User: The target is the bacterial large ribosomal subunit protein bL28: MSKCEITGKGPVVKNLVSHSNIKTKSTAQPNVQKKRIFSRVLNSMVRLQIATSAIRDMEHVGGFDSYILNSDDAKMSKRALAVKARIRKKMSTVKK

The starting nanobody, numbered sequentially, is: QVQLVESGGGSVQAGGSLRLSCAASGSTLGIYYVGWFRQAPGKEREGVAALAWNIGDTYYADSVKGRFTVSLDNAKNTVYLQMNSLKPEDTALYYCAATLNFINGVLNPNEYGYWGQGTQVTVSA

Here is the predicted structure of the unmutated complex.
């Protein structure tokens, strides 16, 4: 299933009308790719299935860590939630 | 860009309380930590308290632990420093600062890139 693990973005059903005036159902697929993404907090690469729109969004907000920390847990995959939890734990261990 | 504006400074007698506010505006989604720092005349700027923006964890210098509390109002993008049981030694110019990166010393002023203008706190004996 090609679903963004951070935003939950997936296939969208559309109604198309042909020149014969027959409705045709189709799915519009988000451009979702498996990507290795660098986490500055974890100092390592993480692998997630991510929509290209989400990649653009994380570049605009200062990177992956800030993006995933501000993302809605309800839309995230179990793997993405685990990555978020690792980042939160590492931030909690910062030295004074 | 992140902009920070402190307010709430003033004069109080020892034992009194003050609450400082740090209103953040601009690109606040990228903030990792917000810290409160202070500088008394003739002394180096020192870390007082800090907060992890998206986590809520708080950190305190030993000299203020138990007396000061840092908190965040997410709706207003405002960080507060509640200062109780104030002492003359707490007299200083207080700054808030933010970092858009993970850092190695949350109370180290050199790790912070965005600073407010400061608000004066004066505690008389």
């Amino acid at each position: 299933m090609s679903k963004c693990e951070i935003t939950g973005k997936g296939p969208v059903v559309k109604n198309l009308v042909s020149h014969s005036n027959i409705k045709t159902k189709s799915t519009a697929q988000p451009n979702v790719q498996k990507k290795r993404i660098f986490s500055r907090v974890l100092n390592s690469m993480v692998r997630l299935q991510i929509a290209t729109s989400a990649i653009r969004d994380m570049e605009h907000v200062g990177g992956f860590d800030s993006y995933i920390l501000n993302s809605d847990d309800a839309k995230m995959s179990k793997r993405a939630l685990a990555v978020k939890a690792r980042i939160r734990k590492k931030m909690s261990t910062v030295k004074k | 860009q992140v902009q920070l504006v402190e307010s709430g400074g003033g004069s109080v007698q020892a034992g009194g309380s003050l609450r400082l506010s740090c209103a953040a505006s601009g690109s606040t989604l990228g903030i990792y930590y917000v810290g409160w720092f202070r500088q008394a005349p003739g002394k180096e700027r020192e870390g007082v308290a800090a907060l992890a923006w998206n986590i809520g964890d708080t950190y305190y210098a030993d000299s203020v632990k138990g007396r000061f509390t840092v908190s965040l109002d997410n709706a207003k993008n405002t960080v507060y420093l509640q200062m109780n049981s104030l002492k003359p030694e707490d007299t200083a110019l207080y700054y808030c600062a933010a970092t858009l990166n993970f850092i190695n010393g949350v109370l180290n002023p050199n790790e912070y890139g965005y600073w407010g203008q400061g608000t004066q706190v004066t505690v008389s004996a």

Advisor: All structures and binding outcomes here are computed predictions, not laboratory measurements.

User: Does N104→S in CDR3 leave the target bound more firmly than the starting template does?

Advisor: No, about as firmly, by prediction. N104 only grazes target K95. Serine forms a backbone-to-backbone hydrogen bond with it, but binder F102 loses contact with target V94, which may cancel the gain. The template stays.

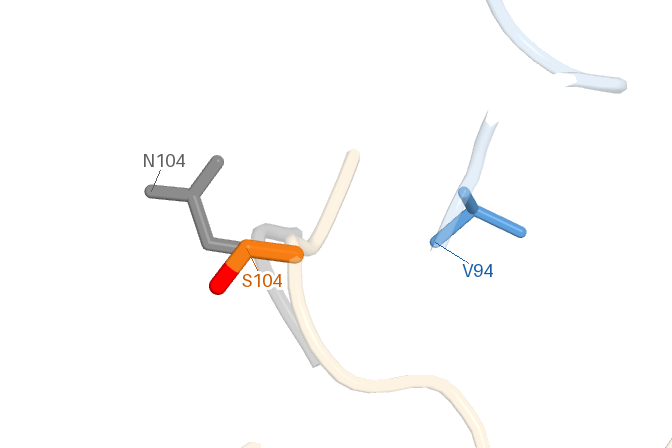
N104→S near target V94, with the old side chain gray, the new one orange and target residues blue. Only one of the repeated predictions is pictured each time, with dashes for its possible hydrogen bonds; the text follows the consensus of the predictions, so the two can differ.

User: Is Y32→H + D57→S + F102→Y + L107→S tolerated without loss of affinity?

Advisor: No, predicted affinity falls sharply, and the variant is dropped. In the template, Y32 in CDR1 and F102 in CDR3 share target V41 and M91, D57 hydrogen-bonds to target S92, and L107 rests against target K96. The variant has no reliable pose, so no single edit can be blamed.

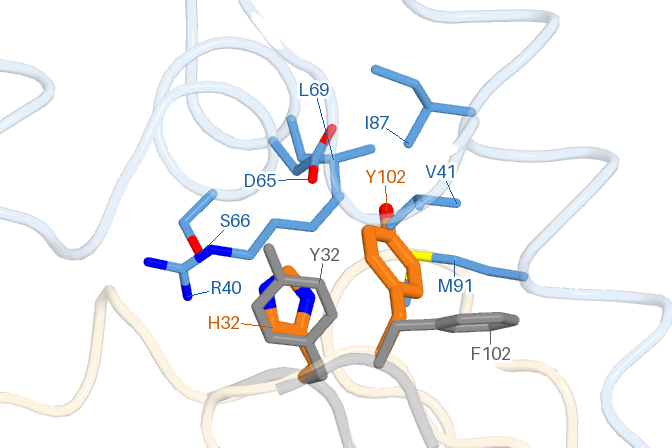
Y32→H and F102→Y overlaid on the template's pose, near target V41, D65 and M91.

User: I55→G in CDR2: good idea or bad idea for binding?

Advisor: Bad idea; predicted binding drops, so I55 stays. Isoleucine lies against R88 and M91 on a target helix. Glycine leaves no dependable pose, presumably because it removes that nonpolar surface and loosens the loop.

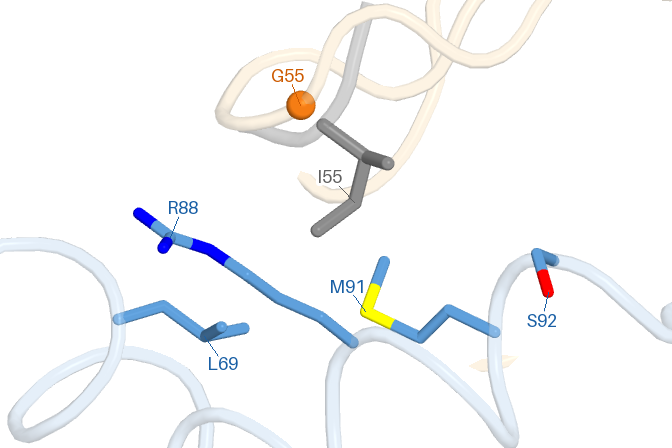
I55→G beside target L69, R88, M91 and S92.

User: If the template acquires I55→Q + V106→Y, which way does binding move?

Advisor: Steeply downward, the model predicts, so neither is kept. I55's helix contact gets a polar amide, while V106 in CDR3, which touches target V94 and pairs backbones with target K95, gets a bulky ring. Either could explain why no convincing pose emerges.

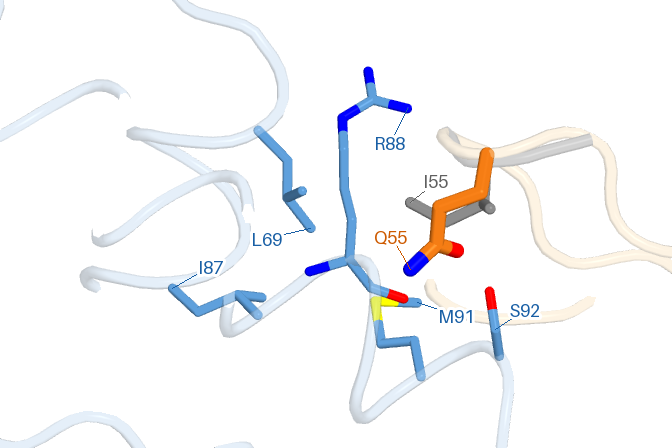
I55→Q overlaid on the template's pose, near target R88 and M91.

User: Does D57→S alone, in CDR2, give a firmer hold than the template?

Advisor: Yes, a much firmer predicted hold, and this becomes the template. Both residues hydrogen-bond to target S92, and binder L107 gains a backbone hydrogen bond with target K96. The contacts hardly explain so large a gain; perhaps a small neutral hydroxyl is easier to bury than a carboxylate.

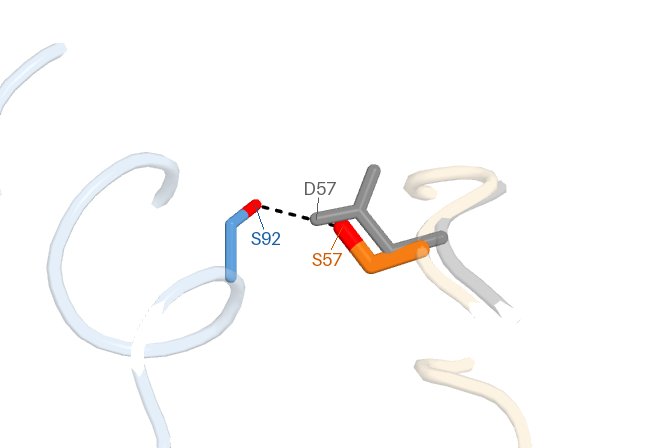
D57→S beside target S92.

User: Is F102→I tolerated?

Advisor: No, predicted affinity is lost, so F102 stays. Its ring spans target V41, K90, M91 and V94. Isoleucine no longer reaches K90, and binder Y59 slips off target V94. Being hydrophobic is apparently not enough here.

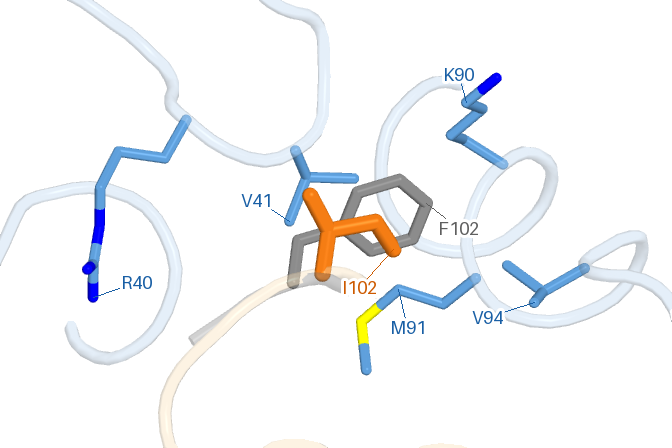
F102→I among target V41, K90, M91 and V94.

User: G30→D + Y32→N + N54→D + N101→S: good idea or bad?

Advisor: Bad; predicted binding plunges, and the template stands. G30, N54 and N101 only brush the target, whereas Y32 covers target V41 and M91 and hydrogen-bonds to target D65. With no reliable pose, both the missing ring and the added negative charge near D65 are suspects.

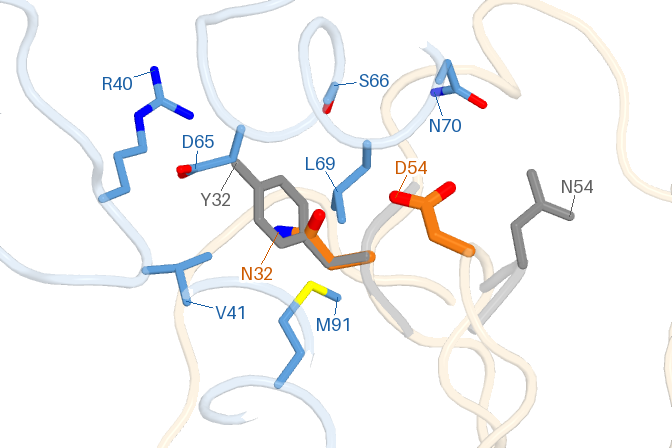
Y32→N and N54→D overlaid on the template's pose, near target D65, L69 and N70.

User: Where would Y59→M + L100→I + V106→P + L107→I take binding?

Advisor: Far downward in the prediction, so none is kept. Methionine still touches target V94 but lacks Y59's hydrogen bonds to the target backbone at M91 and S92. The three edited CDR3 positions make no steady contact, and binder Y33 leaves V94. Proline has no amide hydrogen, so it may disrupt backbone pairing with the target's tail.

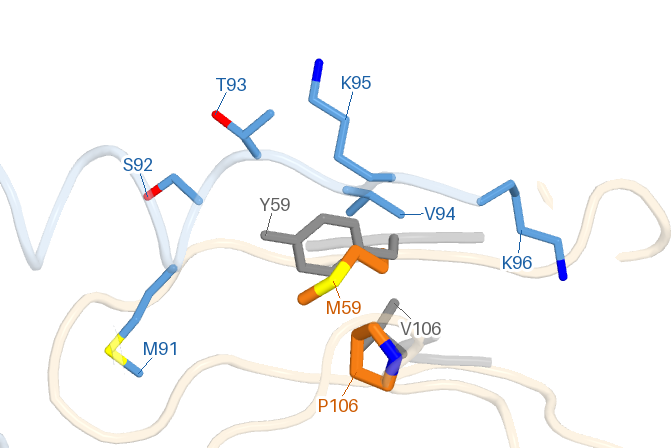
Y59→M and V106→P along target M91 through K96.

User: Does F102→L bind the target more firmly?

Advisor: No, far less firmly in the model, and it is discarded. Of the ring's four target partners, leucine keeps only V41. Binder Y32 also stops packing against target D65, though Y59 picks up target K96. As with isoleucine, a branched chain seems a poor substitute for a broad, flat ring.

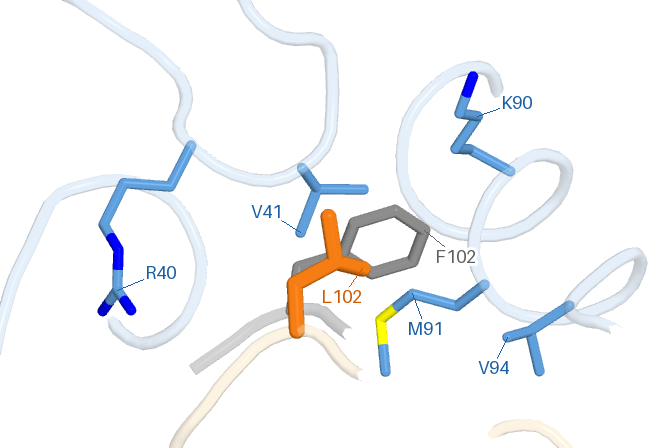
F102→L among target V41, K90, M91 and V94.

User: Can the template tolerate Y32→E + L100→V + F102→I + N108→E?

Advisor: No, predicted affinity drops heavily, so it stays unchanged. L100 and N108 are marginal contacts, but both rings over target V41 and M91 disappear, and E32 could repel target D65. No trustworthy pose remains to separate these effects.

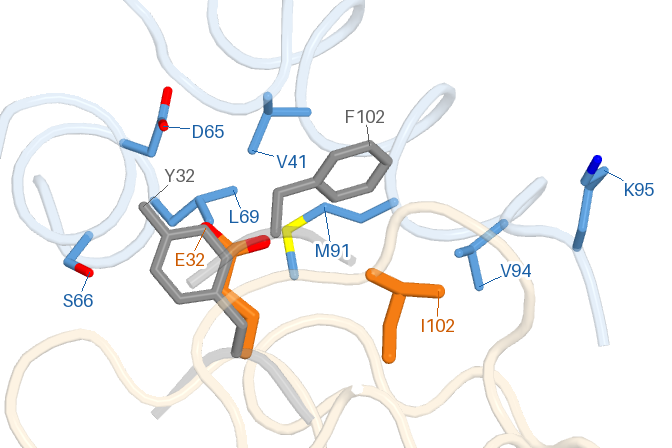
F102→I and Y32→E overlaid on the template's pose, near target V41, D65 and M91.

User: Good or bad for binding: L29→S + G30→S + S57→D + G105→Y?

Advisor: Bad; predicted binding declines, and the variant is set aside. S29 trades packing on target V61 for a backbone hydrogen bond to target N70, S30 bonds to V61's backbone, and Y105 lies against target K95 and K96. However, binder Y59 loses its hydrogen bonds and F102 loses target V94. Restoring D57 plausibly hurts, given the earlier single edit.

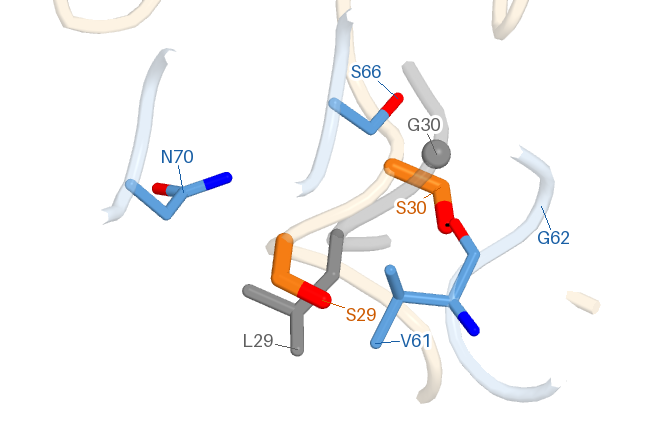
L29→S and G30→S near target V61, S66 and N70.

User: With N54→T + G105→H, which direction does binding go?

Advisor: Upward, by prediction, making this the template. Both original residues only skim the target. Now T54 in CDR2 rests on target L69, and H105 in CDR3 on target K95. Added packing at the interface's edges probably helps, though the credit cannot be divided.

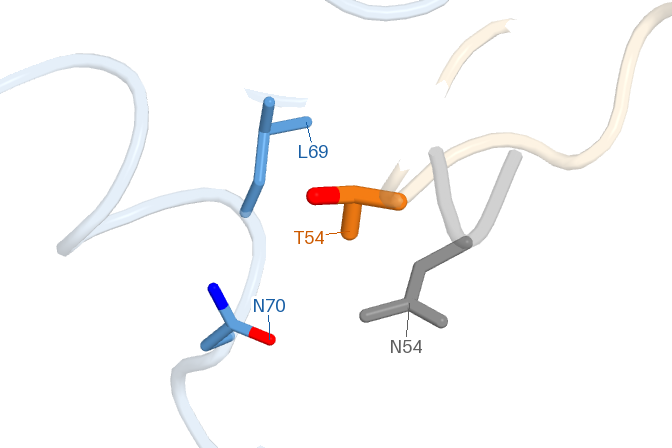
N54→T beside target L69 and N70.

User: Does G30→S + A52→G + T54→H + Y59→S tighten the hold?

Advisor: Yes, predicted binding is firmer, and all four carry forward. H54 keeps target L69 and adds hydrogen bonds to target S66 and N70, which suits a ring that can both donate and accept. S30 bonds to target V61's backbone, and binder I55 gains target S92. Position 52 makes no steady contact either way. S59 gives up tyrosine's hydrogen bonds and packing, a loss the combination apparently outweighs.

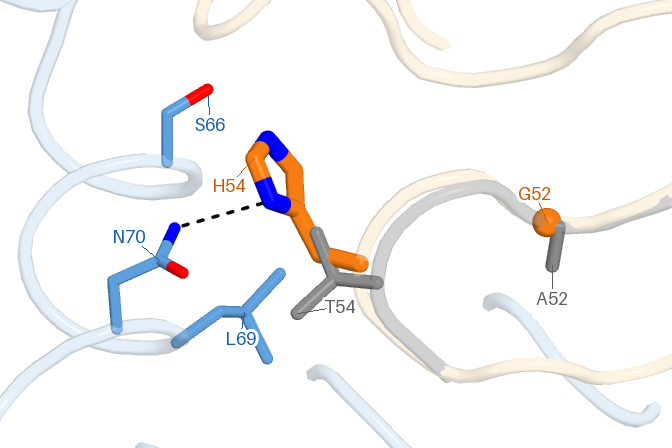
T54→H and A52→G near target S66, L69 and N70.

User: Is affinity preserved with Y33→L + F102→Y?

Advisor: No, predicted affinity falls a long way, and both are rejected. Y33 in CDR1 covers target M91 and V94 and hydrogen-bonds to M91's backbone, a bond leucine's side chain cannot make. Y102 brings a hydroxyl into a largely nonpolar patch. Without a credible pose, either could be responsible.

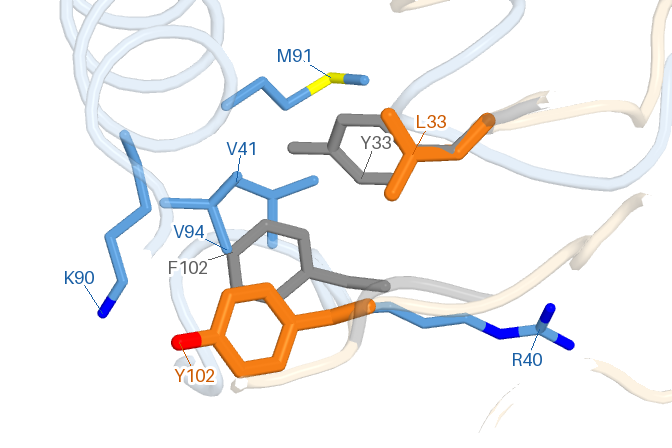
F102→Y and Y33→L overlaid on the template's pose, near target V41, M91 and V94.

User: Is S30→T in CDR1 a good idea?

Advisor: Neither good nor bad; predicted binding holds steady, and S30 stays. Threonine replaces the hydrogen bond to target V61's backbone with packing against that residue, seemingly an even trade.

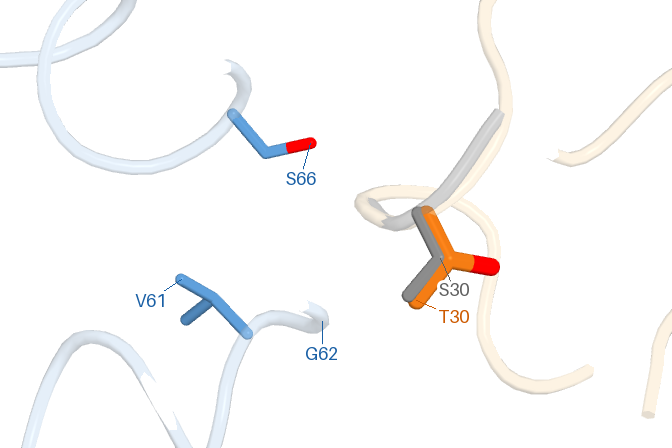
S30→T near target V61, G62 and S66.

User: Suppose the template acquires L107→W. Which way does binding move?

Advisor: Downward, the model suggests, so L107 stays. Both side chains touch target K96, and binder V106 now does too. But K96 loses its salt bridge with framework D62, its hydrogen bond to Y60's backbone and its contact with H105. The large indole probably displaces the lysine.

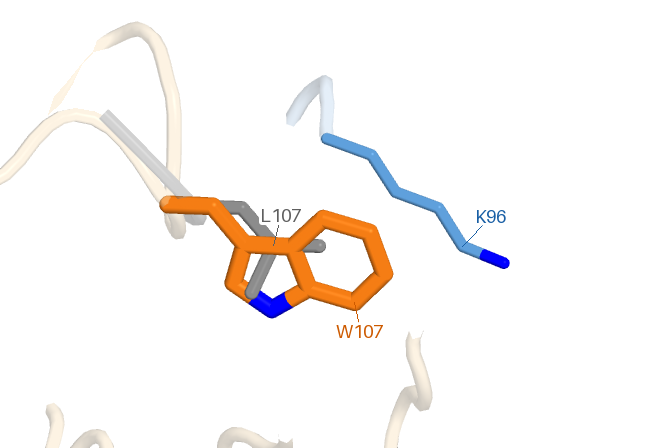
L107→W beside target K96.

User: Which design is best overall, and what does this target want?

Advisor: The best carries G30→S + A52→G + N54→H + D57→S + Y59→S + G105→H and is predicted to bind far better than the start: QVQLVESGGGSVQAGGSLRLSCAASGSTLSIYYVGWFRQAPGKEREGVAALGWHIGSTSYADSVKGRFTVSLDNAKNTVYLQMNSLKPEDTALYYCAATLNFINHVLNPNEYGYWGQGTQVTVSA

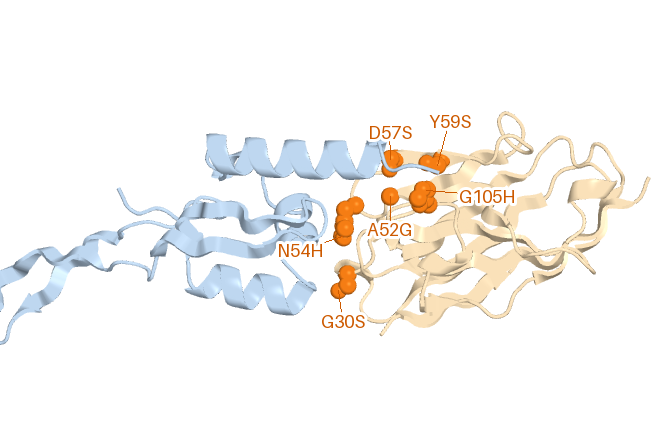
The final complex, target pale blue and binder pale orange, with side chains that differ from the start as orange spheres.

The predictions favor an aromatic core of binder Y32, Y33 and F102 over target V41, M91 and V94, with nonpolar I55 against the helix at R88 and M91. Single edits support F102 and I55; the two tyrosines change only in combinations.

Around that core, they favor small, neutral serine at 57 facing target S92, and accept serine or threonine at 30. Histidines at 54, against target S66, L69 and N70, and at 105, against target K95 and K96, belong to improved combinations. Binder V106, L107, Y60 and D62 hold the target's tail through backbone pairing, packing and a salt bridge.

They argue against leucine or isoleucine at 102, glycine at 55, aspartate at 57 and tryptophan at 107, and against any new contact that costs the core or target K96 its existing partners.